# Side-chain substitutions in a minibinder against a DUF4375 domain-containing protein

The target is a DUF4375 domain-containing protein.

Target sequence: MKVETSTVTKLVISDVPRLDPISVFLEDFGRRDCPTEKDPNYQTAQGKITISCWDKGWNAYWGGMGPRTVAEFVTNCNASYVLNCLDRGISSTRFSGSALEALARRTVIKARRDLSMDKDEARRLFDQVEILGGLEVPNETWHHNDLLTDIFGEEWWHTLQEEAVEESHEYTYLLRIVEAVQKALAQPLSAAA

Starting binder sequence: MELMPVRLARAAKADPDATHEVKVEDAPGGKVYSVKVRFKSGTIEAATQDEAAFEIAREILSS

Co-folded model of the target and the binder:
Amino acid sequence: MKVETSTVTKLVISDVPRLDPISVFLEDFGRRDCPTEKDPNYQTAQGKITISCWDKGWNAYWGGMGPRTVAEFVTNCNASYVLNCLDRGISSTRFSGSALEALARRTVIKARRDLSMDKDEARRLFDQVEILGGLEVPNETWHHNDLLTDIFGEEWWHTLQEEAVEESHEYTYLLRIVEAVQKALAQPLSAAA
Amino acid sequence: MELMPVRLARAAKADPDATHEVKVEDAPGGKVYSVKVRFKSGTIEAATQDEAAFEIAREILSS
């Protein structure tokens, strides 16, 4: 095992409304060869950003930032792209039992209105959907397979993935941090011109 | 390709409403140099052990 030490510039971004201070570490690893058909001598920059705020932390690495430093690259990226690099697989929405209940009620009413569901069945299902509002995680929906099949059909989980959702507070929180970081990094870059 | 403390110092000089401060602190592993700038939009503090970058930033801020 070999241990090497080095230094890195730390940025602290503070006085941002509704956010704790944000620590940012920027690492520029220099250029690597990345030949293309147009330029066999093309080189691209590599770098890493590490962000912490309160009790959370994220990082992202890019092996191909073109001619840019990490600061320049992050500043010129779309915020949602940076966010997904920092927390792969994060979604802007999450499951909501209350959204599912509302969706189920609308679906039963529509089916009755369209005469695709008889009156007695619609009443039965409508009386049952309240239980869906208390569900907290997607896994619990499988306990109600018969009810959800009766309302939405055999492949009800496809409908729920897109429509039984609410805004994710985790996503919104990280997005605010990413936007604050981008704004803060842009300030020094624009002044250098 | 200027280091962030230098870029931050230039930004502070370019903004008449910004205020700044610098400091040098002893820490494990050597001295730590900091440039802190208060903009209307928020405060940015860059801390580094790169003495050359800090000296350039300090010269910019003092001009």

All structures and binding effects described here are computed predictions, and none has been measured.

## 1. A11→M

Replacing A11, in the binder's first helix, with methionine makes predicted binding much weaker. The alanine only grazes target residues Q187, P188 and A191, and with methionine the binder can no longer be placed reliably. A likely reading is that this spot has room for a methyl group and little more. The starting design remains the current lead.

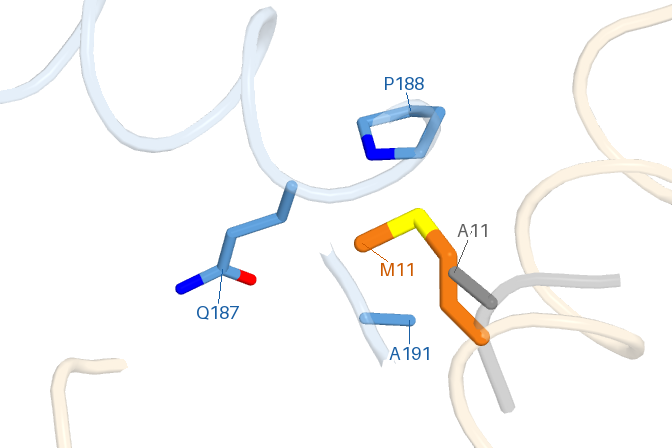
A11→M near target Q187, P188 and A191, with the old side chain in gray, the new one in orange and target residues in blue. Each close-up shows one of several predicted models, with close polar atoms joined by dashes; the text counts only contacts that most of the models share.

## 2. A14→E

Predicted affinity rises when A14, further along the same helix, becomes glutamate. Alanine hardly reaches target A191, whereas the longer glutamate rests against it, which may account for the gain. This variant becomes the current lead.

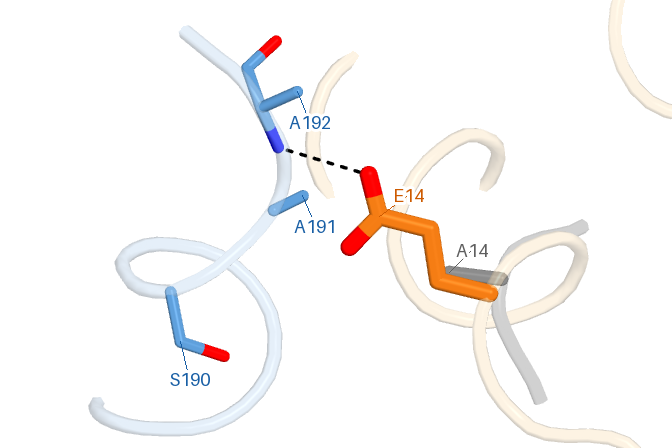
A14→E beside target S190, A191 and A192.

## 3. E14→R

With arginine in place of the new glutamate, the design comes out behind in the prediction. Arginine still lies against target A191 and even adds a hydrogen bond to its backbone, so the contacts do not explain the loss. The reversal of charge may play a part. E14 stays.

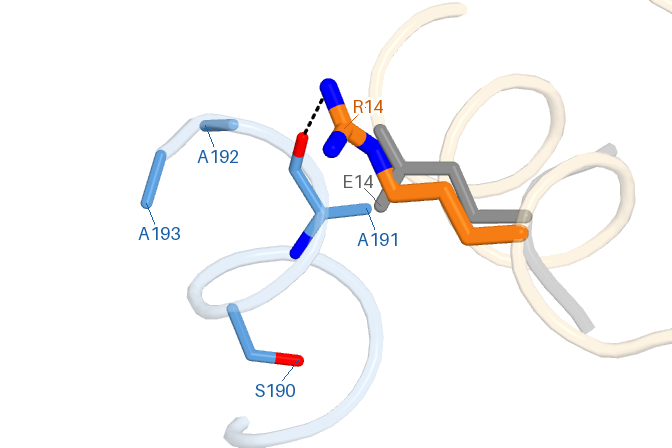
E14→R with target residues S190 through A193.

## 4. A11→Y

Tyrosine replaces the binder's A11, and predicted affinity falls sharply. Alanine's light contact with target Q187, P188 and A191 gives way to a complex with no dependable arrangement. A flexible chain and an aromatic ring both fare badly here, which points to size as the shared problem. Alanine is kept.

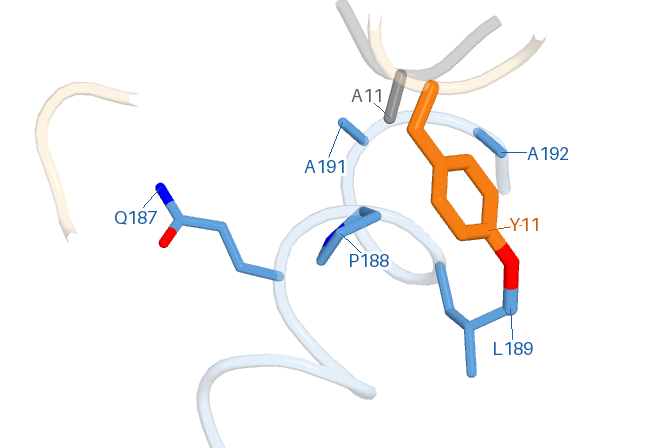
A11→Y among target Q187, P188, L189, A191 and A192.

## 5. T43→Y

Changing T43, in the binder's third strand, to tyrosine leaves predicted binding far weaker. Threonine pairs backbone to backbone with target S14, and it both touches and hydrogen-bonds to target D15. The variant has no convincing bound position. Threonine's branched shape suits a strand and holds its hydroxyl near the backbone, so tyrosine's far more distant hydroxyl is probably a poor stand-in. T43 remains.

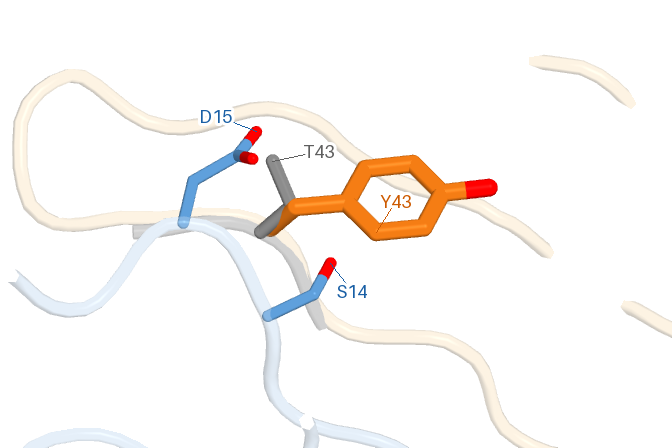
T43→Y next to target S14 and D15.

## 6. G42→N

Asparagine at G42, in the binder loop just before that strand, makes predicted binding much stronger. Glycine only brushes target S14 and D15, while the asparagine forms a hydrogen bond with Q187 on a target helix. The neighboring binder residue S41 also goes from simply touching target K183 to hydrogen-bonding with it. These polar links plausibly fasten the loop to the helix. N42 joins E14 in the current lead.

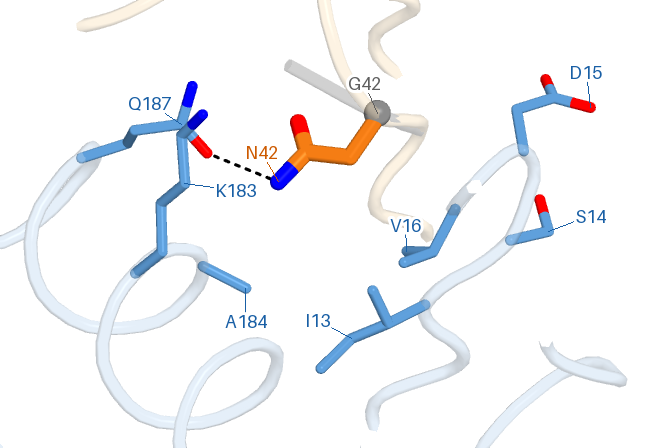
G42→N with target I13 through V16, K183, A184 and Q187.

## 7. R10→F

Swapping R10 in the binder's first helix for phenylalanine puts the design far behind in the prediction. Arginine lies against A193, the last residue of the target chain, and the variant's placement is uncertain. This chain end may suit a flexible, positively charged side chain better than a rigid, oily ring, though that contact alone hardly explains so large a drop. R10 is retained.

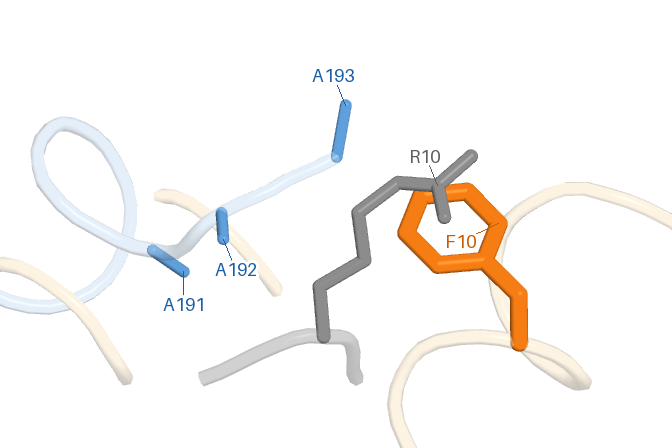
R10→F overlaid on the earlier design's pose, near target A191, A192 and A193.

## 8. F39→Q

When the binder's loop residue F39 becomes glutamine, predicted affinity falls steeply. The phenylalanine rests on target Q187, and without it no reliable complex emerges. The broad ring may give Q187 a supporting surface that a slimmer, polar side chain cannot supply. The current lead keeps F39.

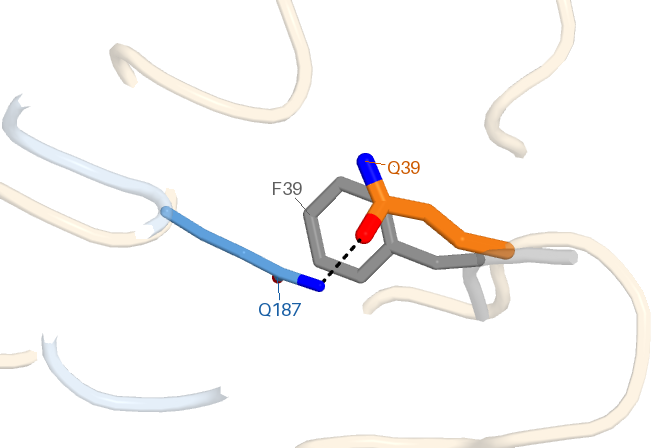
F39→Q beside target Q187.

## 9. M4→I

Isoleucine at M4, early in the binder's first helix, leaves predicted binding about the same. Methionine spans target L11 on a strand and P188 on a helix. Isoleucine keeps only the L11 contact, while binder T48 gains a hydrogen bond to target T9. The two changes may offset each other, and M4 stays.

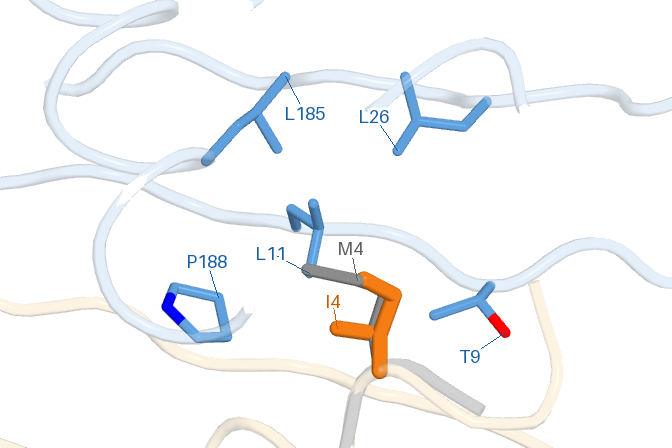
M4→I among target T9, L11, L26, L185 and P188.

## 10. R7→V

Predicted binding is far weaker with valine replacing R7 in the binder's first helix. In the current lead, arginine lies along target P188 and L189 and forms a salt bridge with target E72. Valine has neither that reach nor that charge, and it is less comfortable in a helix. Any of these could explain why the variant finds no clear position on the target. It is set aside.

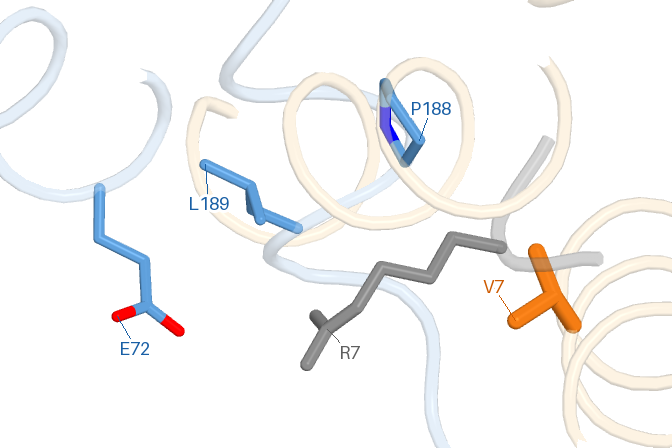
R7→V overlaid on the earlier design's pose, with target E72, P188 and L189.

## 11. R7→F

Phenylalanine at the same position also comes out far behind in the prediction, again without a trustworthy bound structure. A ring could in principle cover target P188 and L189, but it cannot form a salt bridge with E72. Taken with valine, this suggests that hydrophobic surface alone does not replace arginine's length, flexibility and charge. R7 is kept.

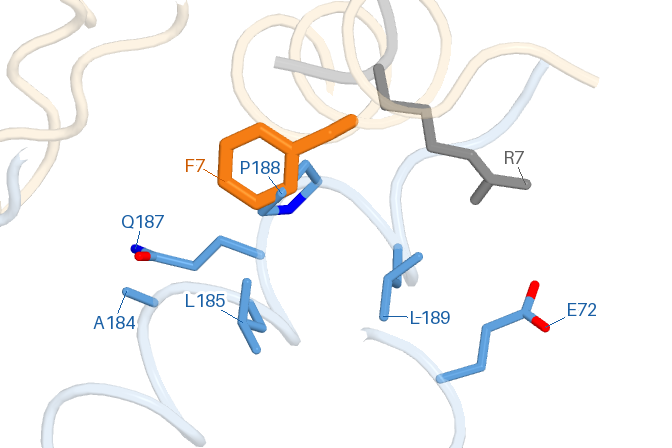
R7→F overlaid on the earlier design's pose, with target E72, A184, L185 and Q187 through L189.

## 12. A47→I

The binder's third strand takes isoleucine at A47, and predicted affinity rises. The backbone hydrogen bond to target K10 persists, and the larger side chain now leans on K10 as well. Binder T48 settles against target T9 and hydrogen-bonds to it, although a salt bridge between binder R38 and target D15 is lost.

Isoleucine favors strands and can cover the hydrocarbon part of a lysine, so a snugger strand pairing is a reasonable explanation. The current lead now carries E14, N42 and I47.

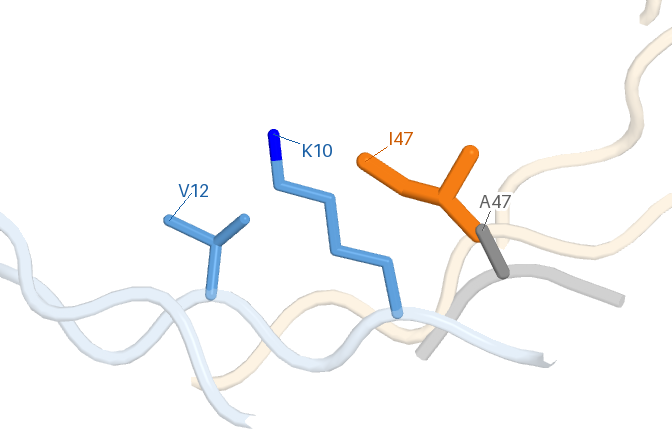
A47→I alongside target K10 and V12.

## 13. E2→D

Shortening E2, in the binder's opening loop, to aspartate leaves predicted affinity essentially unchanged. Glutamate only skims target T9, whereas aspartate sits against it and forms a hydrogen bond. Binder M4 also reaches target T9, binder R7 reaches target A192, and the salt bridge from binder R38 to target D15 returns.

In exchange, binder T48 loses its hold on T9, and binder E14 loses a hydrogen bond to the backbone of A192. The result looks like an even trade, and E2 remains.

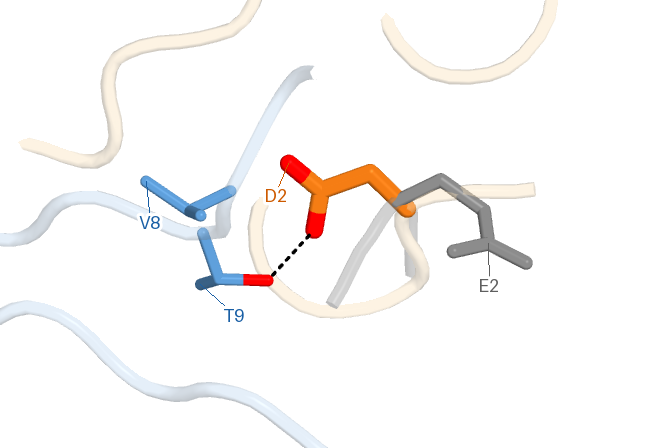
E2→D near target V8 and T9.

## 14. I44→L

With leucine at I44 in the binder's third strand, the design comes out about level in the prediction. Isoleucine contacts target A184 and Q187, and leucine shifts to P188. Either hydrophobic shape seems able to find a resting place on this target helix. The current lead keeps I44.

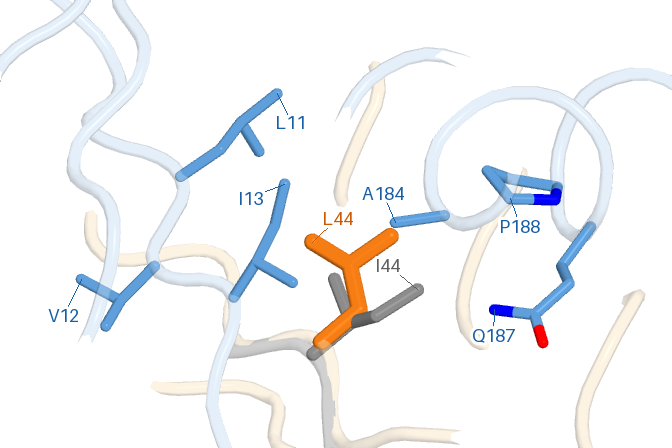
I44→L with target L11, V12, I13, A184, Q187 and P188.

## 15. M1→K

Predicted binding holds steady when lysine replaces the binder's first residue. Methionine makes only glancing contact with target D28, and lysine finds no lasting partner. Putting a positive charge near an aspartate does not guarantee a salt bridge, perhaps least of all at a mobile chain end. M1 stays.

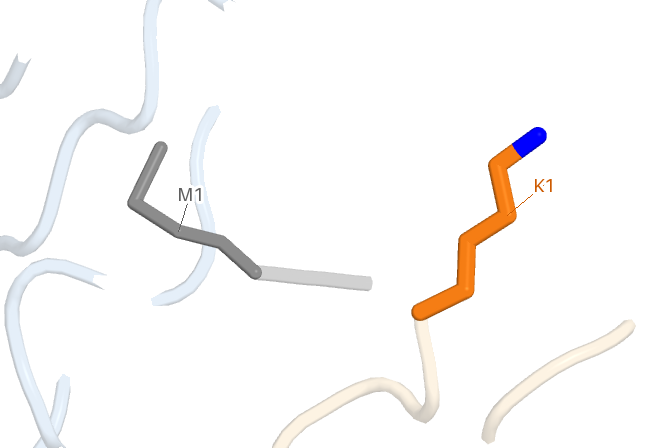
M1→K with the old binder overlaid on the new pose and no target residue close enough to be drawn.

## 16. Q49→K

Lysine at Q49, in the loop after the binder's third strand, makes little difference to predicted affinity. Glutamine rests against target T7, while lysine scarcely reaches it. That contact apparently contributes little, and the substitution is not carried forward.

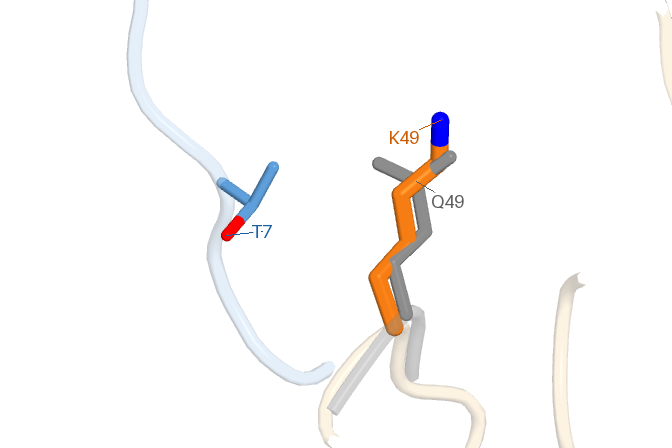
Q49→K beside target T7.

## 17. P5→A

Turning P5 in the binder's first helix into alanine leaves predicted binding much as it was. Proline has only a faint contact with target T9 in the current lead, and alanine has no consistent contact at all. There seems to be little at stake here, and P5 is retained.

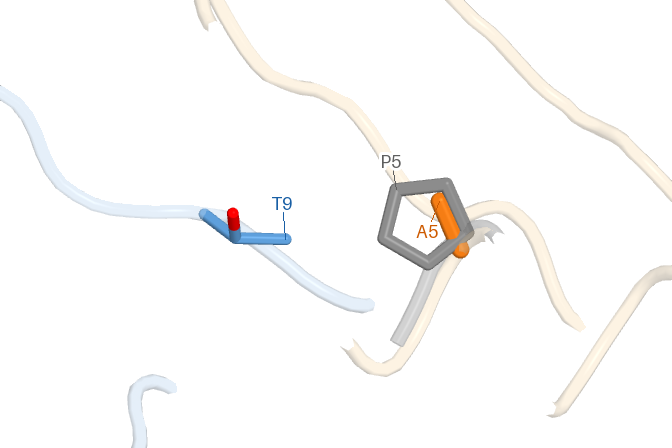
P5→A near target T9.

## 18. F39→Q

Glutamine again replaces F39, now in a binder that carries I47, and predicted binding is weaker. This time the complex is well enough defined to show a trade. Glutamine hydrogen-bonds to target Q187, but binder N42 loses its own bond to Q187, binder I44 loses contact with it, and binder S41 loses its bond to target K183.

Together with step 8, this suggests that the ring helps hold the loop and Q187 in an arrangement that neighboring residues rely on. F39 stays.

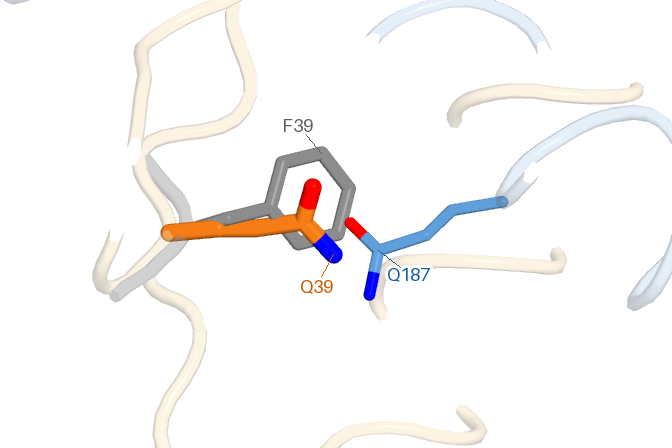
F39→Q shown with target Q187.

## The best design and what the target favors

The best design is the one from step 12, which combines A14→E, G42→N and A47→I. Its predicted binding is much stronger than that of the starting design, and its interface is modelled with confidence.

Final binder sequence: MELMPVRLARAAKEDPDATHEVKVEDAPGGKVYSVKVRFKSNTIEAITQDEAAFEIAREILSS

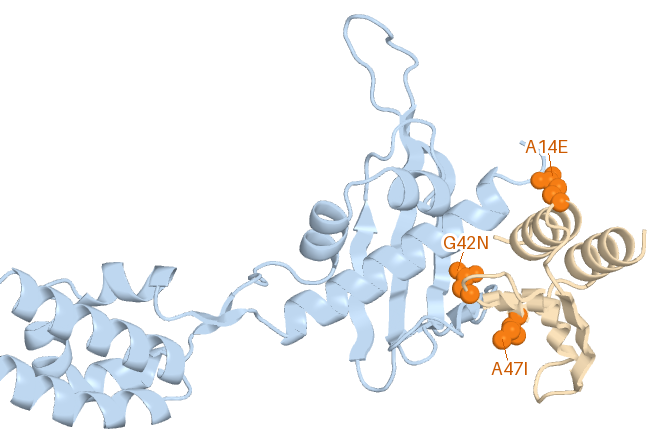
The whole final complex, with the target in pale blue, the binder in pale orange and the side chains that differ from the start as orange spheres.

The predictions favor a binder that pairs with a target strand while also holding the nearby helix. Binder T43, E45 and I47 make backbone hydrogen bonds to target S14, V12 and K10, respectively. Branched, strand-friendly side chains do well here: threonine at 43 engages target D15, and isoleucine at 47 covers K10, with binder T48 meeting target T9 next door. At position 44, either isoleucine or leucine can face the target helix.

In the binder loop before that strand, the predictions favor an aromatic ring at 39 and asparagine at 42, both meeting target Q187, with S41 hydrogen-bonded to target K183. On the binder's first helix, they favor arginine at 7 against target P188 and L189, arginine at 10, a small alanine at 11, and glutamate at 14 beside target A191 and A192. Methionine or isoleucine at 4 covers target L11.

The substitutions tried at binder positions 1, 2, 5 and 49 hardly move predicted affinity. The ones to avoid, going by the predictions, are bulky residues at 11, tyrosine at 43, hydrophobic replacements for R7 or R10, arginine at 14 and glutamine at 39. Those last two can each form a new hydrogen bond and still weaken predicted binding, so any added contact has to be weighed against what happens across the rest of the interface.